The target is phthiocerol synthesis polyketide synthase type I PpsA, from Cyanophyceae.

Target sequence (its residues are named without a prefix): MNQSTHNPNAIKSYSVEEIEAWLVSQIAEQLSVQPDEIDVKEPLDSYGLDSAQAMMLANKAENFLGFSLSPMLLWHYPTIASLSKRLIEDLEGSESEIFQI

Starting antibody Fv, with heavy (HC) and light (LC) chains each numbered sequentially: VH: QVQLVQSGAEVKKPGASVKVSCKASGYTFTRETINWMRQAPGQGLEWMGWIYVPGGITTYADKFQGRVTFTLDTSISTAYMELSRLRSDDTAVYYCARYERTGTSRRSGLAIWGQGTLVTVSS VL: DVVMTQSPLSLPVTLGQPASISCRSSQSLVRFNGKSRLHWYLQKPGQSPQLLIYLASNRASGVPDRFSGSGSGTDFTLKISRVEAEDVGVYYCMQDVNERITFGQGTKLEIK

Predicted starting complex, target first:
């Protein structure tokens, strides 16, 4: 081991729960509601996000996690719970191939 | 079973600060929002803002912006409300409250309230 | 902010008689799911507020069925079919259609 216990380049290992909480807070901000109104198991289209809000969420996710949210990804992973699992896989370097755009 | 237990009454002088605690009992803080209200003697309920436990994200009512700060100590499942530059008209009972998280897909109203904390501001 | 206006602000009632409290909001409380985010609370003397009615018309657990709520959009009513002595206190409507909660001014119900 040639690194100290400091790990300045370590990407924080996110849990699914942490990604879910982040997505909840962002969606709640877009909808102007308190975050505990957002159910991670409800389809995202049930909240009435318009395309501008979805793009803003995707841009914020790109900055936070290092990759964007495509509308096609939401088609395949339509809940915060399912999307969070997919984002964890992508973040950990799993070659989930499928950003079919 | 699920309760919010608040700190005891406080007497403060104008210009001081007060910090009211709100401790979760019967559960551990997770994905919830704590709302703060106050009620001056003989007056109605006034919302002060909320804090979301994950990340400590806050919203403050415009009237209190700049004087109130909500914080958390998740290790002891406790939320705090600090109000600074106290004035005599800040004399009130301060409440924390949360929504019940049930099997429904939507929140009910604010169902779980702390017992209230009387803060008296007098010269 | 959404302004909530209650009427009347003082409500003396004879025991056993019905009571009705009105709440009006300055803007619609309907979410895109069709439900109105309007709630009613009773604050008995010396107590914390207690939830009576949520989402305009649903009784909270343990609330007697003499309490009922109705209305949608901007106009809401709380009714007590037969007032009892334990119903004395201040009634508040509250909206949380968005992240910023507002309360009505309160209606003080008392037995005359």
């Amino acid at each position: 081991m040639n690194q100290s216990t400091h790990n300045p380049n370590a990407i924080k290992s996110y849990s699914v729960e942490e990604i879910e909480a982040w997505l909840v807070s962002q969606i709640a901000e877009q909808l102007s509601v308190q975050p505990d109104e957002i159910d991670v198991k409800e389809p995202l289209d049930s909240y009435g996000l318009d395309s501008a809000q979805a793009m803003m969420l995707a841009n914020k996710a790109e900055n936070f996690l290092g990759f964007s949210l495509s509308p096609m990804l939401l088609w395949h992973y339509p809940t915060i719970a399912s999307l969070s699992k997919r984002l964890i896989e992508d973040l950990e370097g799993s070659e989930s191939e499928i950003f079919q755009i | 079973q699920v309760q919010l237990v608040q700190s005891g009454a406080e007497v403060k002088k104008p210009g001081a600060s007060v910090k009211v605690s709100c401790k979760a009992s019967g559960y551990t803080f997770t994905r919830e929002t704590i709302n703060w209200m106050r009620q001056a003697p003989g007056q109605g309920l006034e919302w002060m803002g909320w804090i979301y436990v994950p990340g400590g994200i806050t919203t403050y009512a415009d009237k209190f912006q700049g004087r109130v700060t909500f914080t958390l100590d998740t290790s002891i499942s406790t939320a705090y409300m600090e109000l600074s530059r106290l004035r005599s008209d800040d004399t009130a009972v301060y409440y924390c409250a949360r929504y019940e998280r049930t099997g429904t897909s939507r929140r009910s109203g604010l169902a779980i309230w702390g017992q209230g904390t009387l803060v008296t501001v007098s010269s | 902010d959404v302004v909530m206006t209650q009427s009347p602000l003082s409500l003396p009632v004879t025991l056993g008689q019905p009571a009705s409290i009105s709440c009006r909001s300055s803007q619609s409380l309907v979410r895109f799911n069709g439900k109105s985010r309007l709630h009613w609370y009773l604050q008995k003397p010396g107590q914390s507020p207690q939830l009576l009615i949520y989402l305009a018309s649903n009784r909270a657990s343990g609330v007697p069925d003499r309490f009922s709520g109705s209305g949608s959009g901007t106009d809401f009513t709380l009714k007590i079919s037969r007032v009892e002595a334990e119903d004395v206190g201040v009634y508040y409507c509250m909206q949380d259609v968005n992240e910023r909660i507002t309360f009505g001014q309160g209606t003080k119900l008392e037995i005359k």

All structures and outcomes here come from comparing computed models of the complex, and none is measured.

The first candidate carries HC R31Y, replacing a CDR-H1 arginine that forms a salt bridge with target E20 and a hydrogen bond to the E17 backbone. The swap is computed to be unfavorable. Tyrosine rests against E17 and A21, which probably does not make up for the lost polar interactions on this acidic patch.

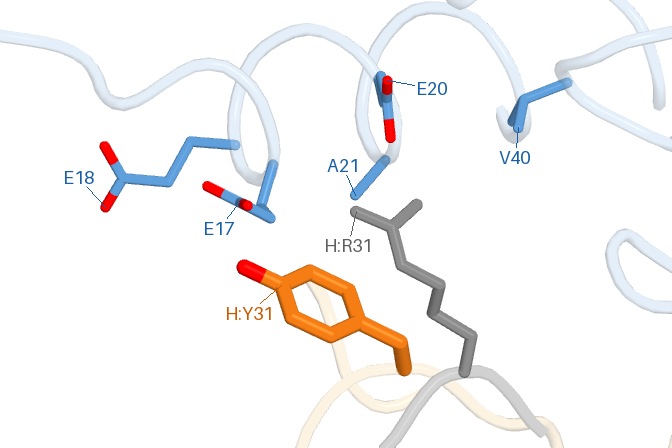
HC R31Y near target E17, E20 and A21, with the old side chain gray, the new one orange and target residues blue. Here and below, any dashes link polar atoms that lie close in one sampled model; only those that persist from model to model count as bonds in the text.

HC W50S + LC F32V changes a CDR-H2 tryptophan lying against Q34 and P35 and a CDR-L1 phenylalanine against S46 and Y47. This candidate is expected to be a much weaker binder, and it cannot be placed reliably on the target. Loss of aromatic surface is a plausible cause, though neither swap can be singled out.

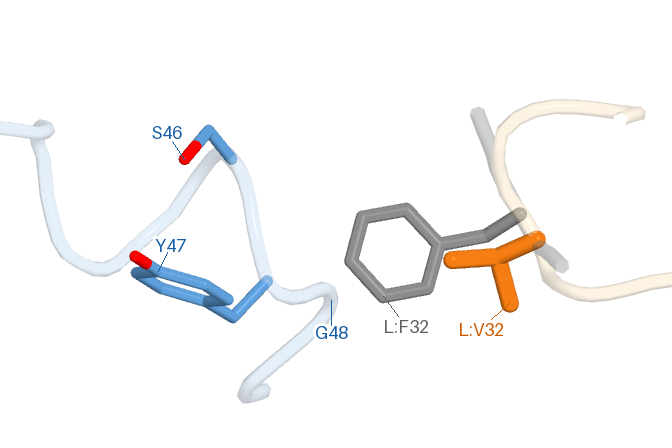
LC F32V beside target S46, Y47 and G48.

In HC E32N + T33A, the original glutamate grazes D36, while the threonine sits against Q34 and D36. The pair is computed to be unfavorable. Alanine retains only the D36 contact, and light-chain packing on S46 and S32 is lost, suggesting a looser fit.

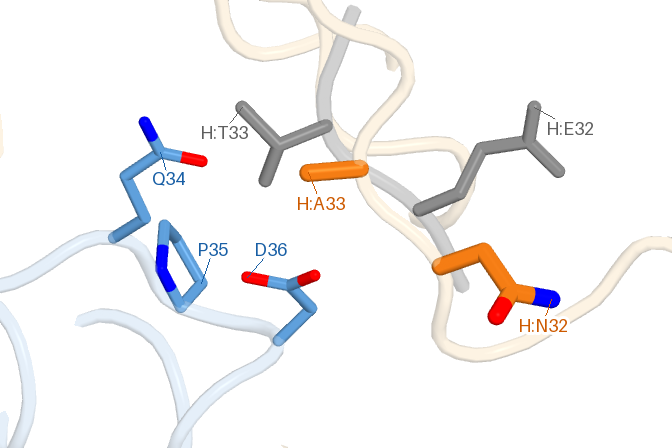
HC E32N + T33A with target Q34, P35 and D36.

HC N35R + R101G replaces an asparagine hydrogen-bonded to Q34 and a CDR-H3 arginine at the edge of D36. A weaker binder is expected. HC R35 keeps the bond to Q34 and adds a salt bridge to D36, but HC T33 leaves Q34, and LC R37 takes over from HC R107 at E37. Accommodating the longer side chain may cost more than the new charge pairs return.

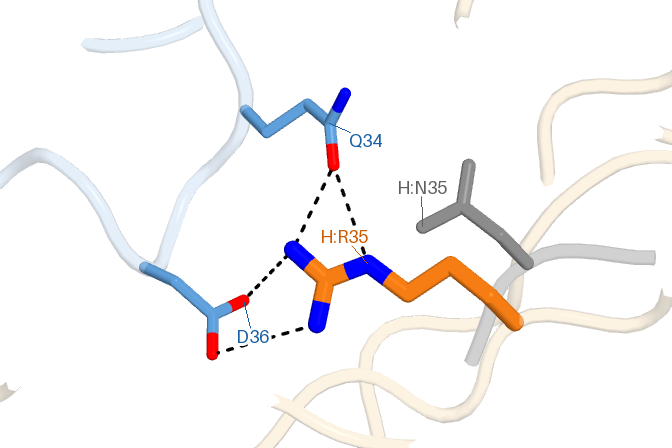
HC N35R facing target Q34 and D36.

HC Y99F + R101Y alters two CDR-H3 residues in marginal contact, the tyrosine with Q34 and D36 and the arginine with D36. The combination is computed to be favorable and replaces the starting design as the current lead. HC F99 remains peripheral, whereas HC Y101 lies against D36 and hydrogen-bonds to it. The pose shifts, bringing bonds from HC T104 to D39 and HC R106 to Q34, while HC P54 leaves A21 and HC R107 leaves E37. A ring bearing a hydroxyl donor plausibly suits D36, but the two swaps are not tested separately.

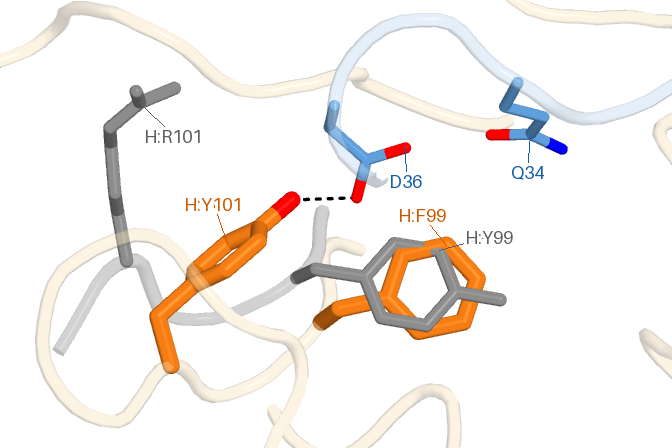
HC Y99F + R101Y near target Q34 and D36.

In the current lead, HC T33 hydrogen-bonds to Q34 and D36, and HC W50 still covers Q34 and P35. Changing both, as HC T33Y + W50F, is computed to be strongly unfavorable. No dependable binding geometry emerges, so crowding by tyrosine and reduced coverage by phenylalanine remain conjectures.

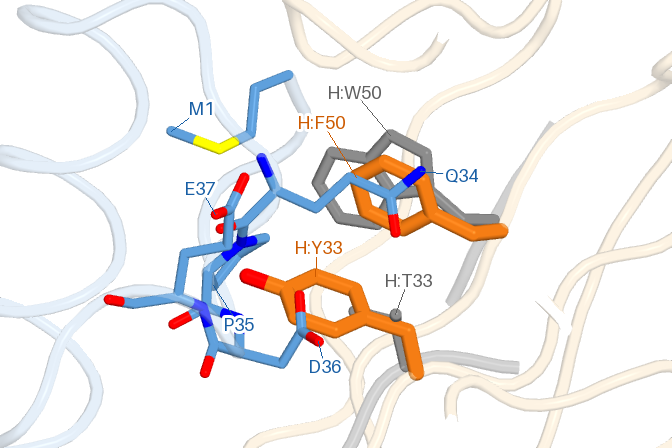
HC T33Y + W50F laid onto the earlier design's pose, near target Q34, P35 and D36.

LC E99S shortens a CDR-L3 residue that lies along S32, V33 and Q34 and bonds through its backbone to S32 and Q34. Predicted binding is essentially unchanged, and the swap is not kept. Serine preserves the backbone bonds while CDR-H3 contacts rearrange, which suggests that the glutamate's charge is dispensable.

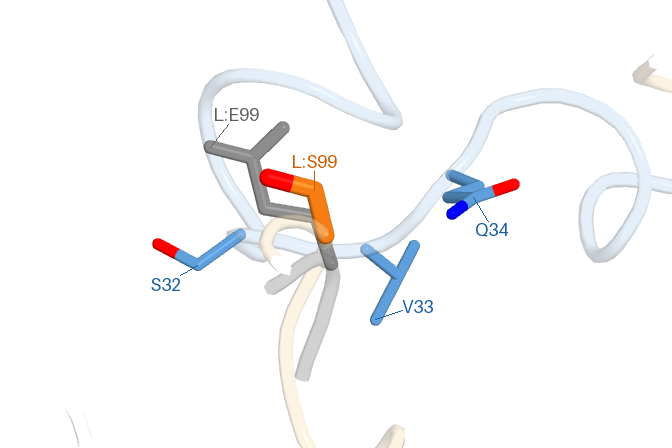
LC E99S alongside target S32, V33 and Q34.

LC N98L + E99F changes that same glutamate and its neighbor, which only brushes S32. The candidate is expected to bind much more weakly. The backbone bonds and packing persist, and leucine scarcely reaches S32 and V33, so the contacts do not explain the drop.

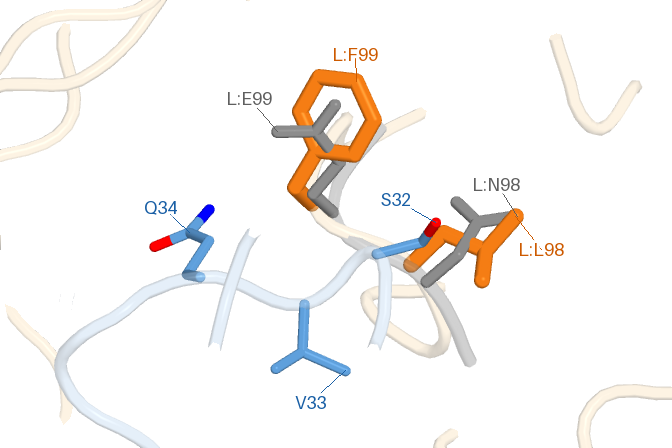
LC N98L + E99F with target S32, V33 and Q34.

HC N35D puts an acid in place of the amide that bonds to Q34. The computed effect is unfavorable. Aspartate still makes a hydrogen bond there, while HC R106 gives up contacts and HC R107 gains some. Added negative charge may be poorly suited to the neighborhood of D36 and E37.

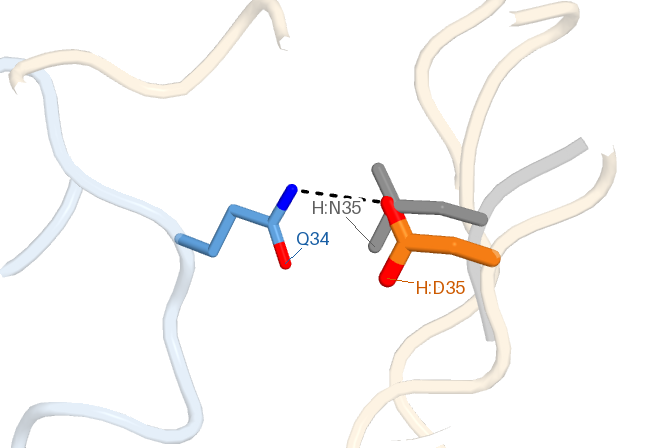
HC N35D opposite target Q34.

The next candidate, HC G55L + F99M, replaces a CDR-H2 glycine with no stable target contact and the phenylalanine skimming Q34 and D36. It is computed to be about neutral, leaving the current lead in place. Leucine reaches A21 and methionine meets D36, but in the shifted pose HC Y52 and HC Y101 stop packing against D36, and HC T104 loses its bond to D39. Gains and losses appear to cancel.

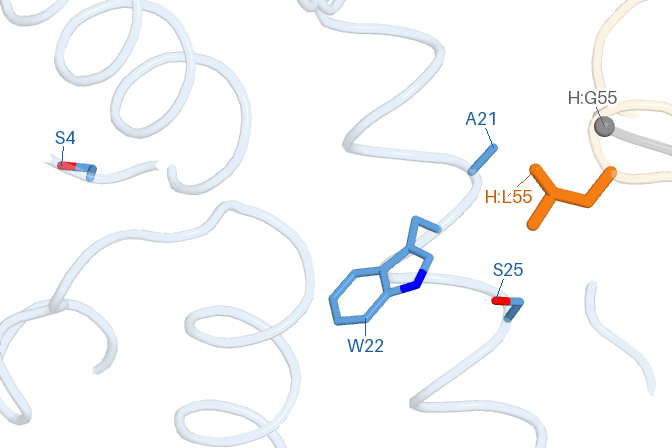
HC G55L near target A21, W22 and S25.

HC T33S + T59V changes the threonine bonded to Q34 and D36 and another that has no lasting contact with the target. A much weaker binder is expected. Serine reproduces the old interactions and valine makes no steady ones, so the contacts leave this result unexplained.

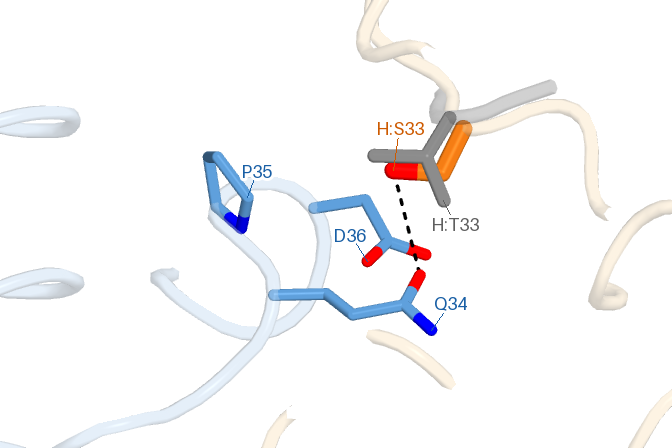
HC T33S beside target Q34, P35 and D36.

HC T104K + LC E99Q replaces the threonine bonded to D39 and the glutamate running along S32 to Q34. Together they are computed to be unfavorable. Glutamine keeps the backbone bonds and adds a bond to the V33 backbone, but lysine fails to engage the target, and HC R106 loses its salt bridges as HC R107 gains one. The disturbance in CDR-H3 may be responsible.

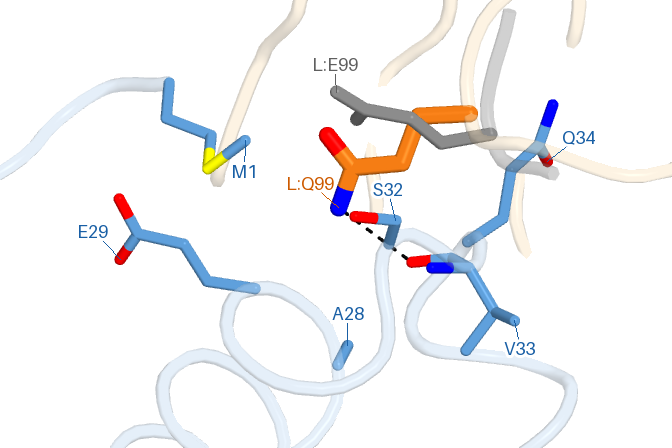
LC E99Q near target S32, V33 and Q34.

With HC W50V + I57N, the tryptophan over Q34 and P35 is exchanged along with an isoleucine touching S25. The result is computed to be strongly unfavorable, and the binder's placement becomes uncertain. Every replacement of HC W50 shares this outcome, suggesting that the large ring matters, although each comes with a second swap.

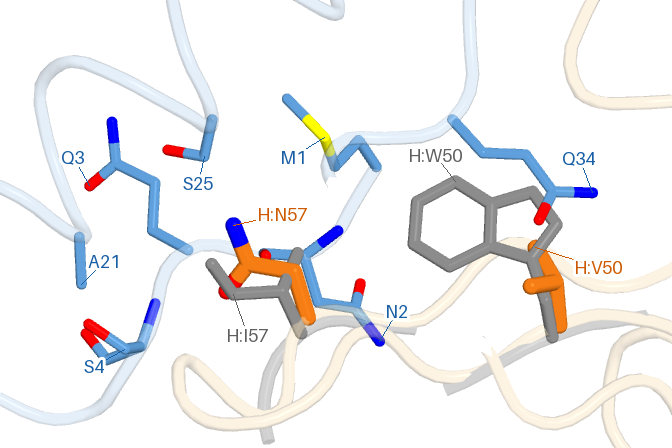
HC W50V + I57N laid onto the earlier design's pose, with target A21, S25 and Q34.

HC N35T gives the hydrogen-bond partner of Q34 a shorter, branched side chain. This swap alone is expected to yield a much weaker binder, and no trustworthy pose is found. Since arginine and aspartate also fare worse, the site seems to need both the reach and the neutrality of asparagine.

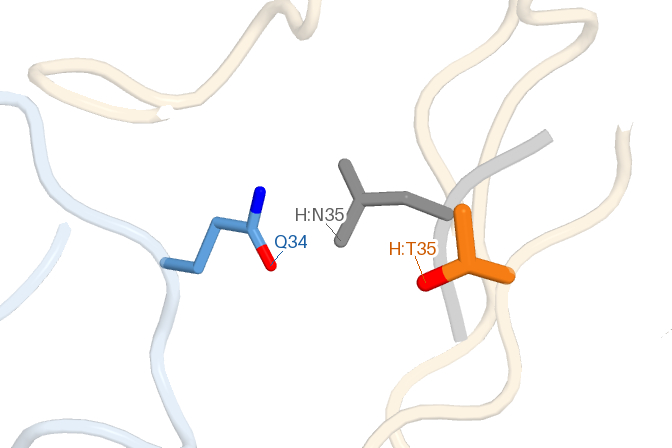
HC N35T with target Q34.

HC Y52W enlarges a CDR-H2 aromatic residue that contacts V24, P35 and D36. The candidate is expected to be a stronger binder and becomes the current lead. Tryptophan keeps V24 and P35 and trades D36 for A21, so its broader ring probably matches this nonpolar patch better.

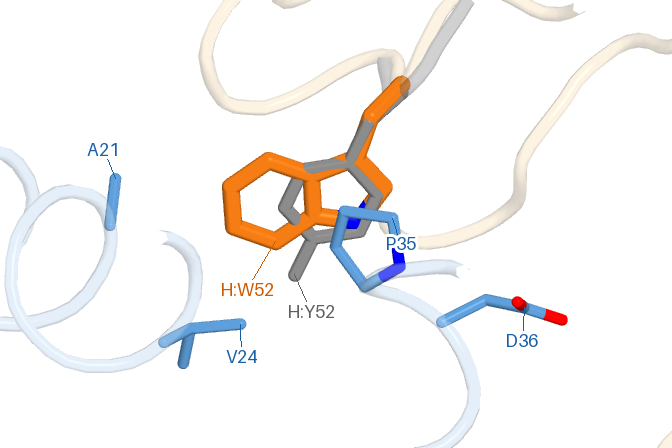
HC Y52W among target A21, V24, P35 and D36.

HC G55L + LC N33H changes residues in CDR-H2 and CDR-L1, neither of which consistently touches the target. The pair is computed to be favorable and is carried forward. Leucine settles against A21 and histidine hydrogen-bonds to E42. Elsewhere, HC T33 moves its hydrogen bond from Q34 to D36, HC R107 gains a salt bridge to D36, and HC T104 leaves D39. Extending the interface likely helps, but leucine cannot take sole credit, particularly as its earlier pairing with HC F99M is neutral.

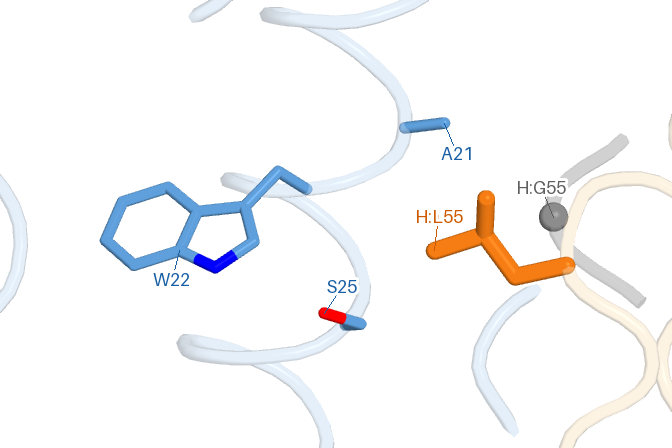
HC G55L beside target A21, W22 and S25.

The best design overall thus carries HC Y52W + G55L + Y99F + R101Y and LC N33H. Its interface is modelled with confidence, and it is expected to be a much stronger binder than the starting Fv.

Final sequence: VH: QVQLVQSGAEVKKPGASVKVSCKASGYTFTRETINWMRQAPGQGLEWMGWIWVPLGITTYADKFQGRVTFTLDTSISTAYMELSRLRSDDTAVYYCARFEYTGTSRRSGLAIWGQGTLVTVSS VL: DVVMTQSPLSLPVTLGQPASISCRSSQSLVRFHGKSRLHWYLQKPGQSPQLLIYLASNRASGVPDRFSGSGSGTDFTLKISRVEAEDVGVYYCMQDVNERITFGQGTKLEIK

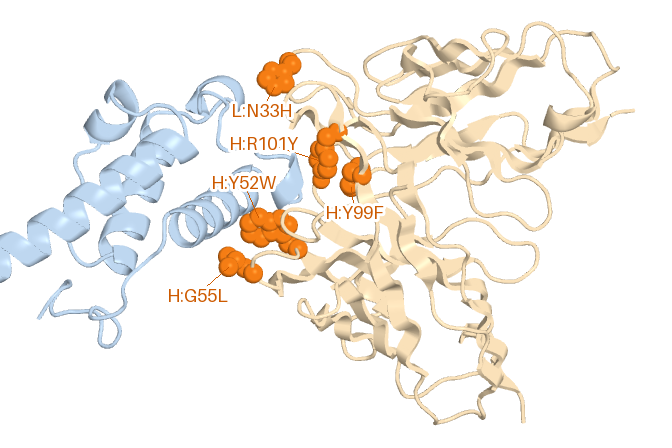
The whole final complex, with the target pale blue, the binder pale orange and side chains that differ from the start as orange spheres.

The predictions favor a binder centered on the target stretch from S32 to E37. Around Q34, P35 and D36, they prefer a neutral amide at HC N35, threonine at HC T33, a large ring at HC W50 and an aromatic hydrogen-bond donor at HC Y101. The nonpolar patch of A21, V24 and P35 suits bulky hydrophobic residues, supplied by HC W52 and HC L55, while LC F32 covers L31, V33 and Y47. The acidic D36, E37, D39 and E42 are met by positive or hydrogen-bonding side chains: HC S105, HC R106, HC R107, LC H33 and LC R37. LC E99 appears to work mainly through its backbone and tolerates serine.

The predictions argue against replacing HC N35 with a charged or shorter residue, or trading HC R31 for tyrosine. On the less direct evidence of paired swaps, they also disfavor shrinking HC W50, altering HC T33, and making LC positions 98 and 99 both hydrophobic.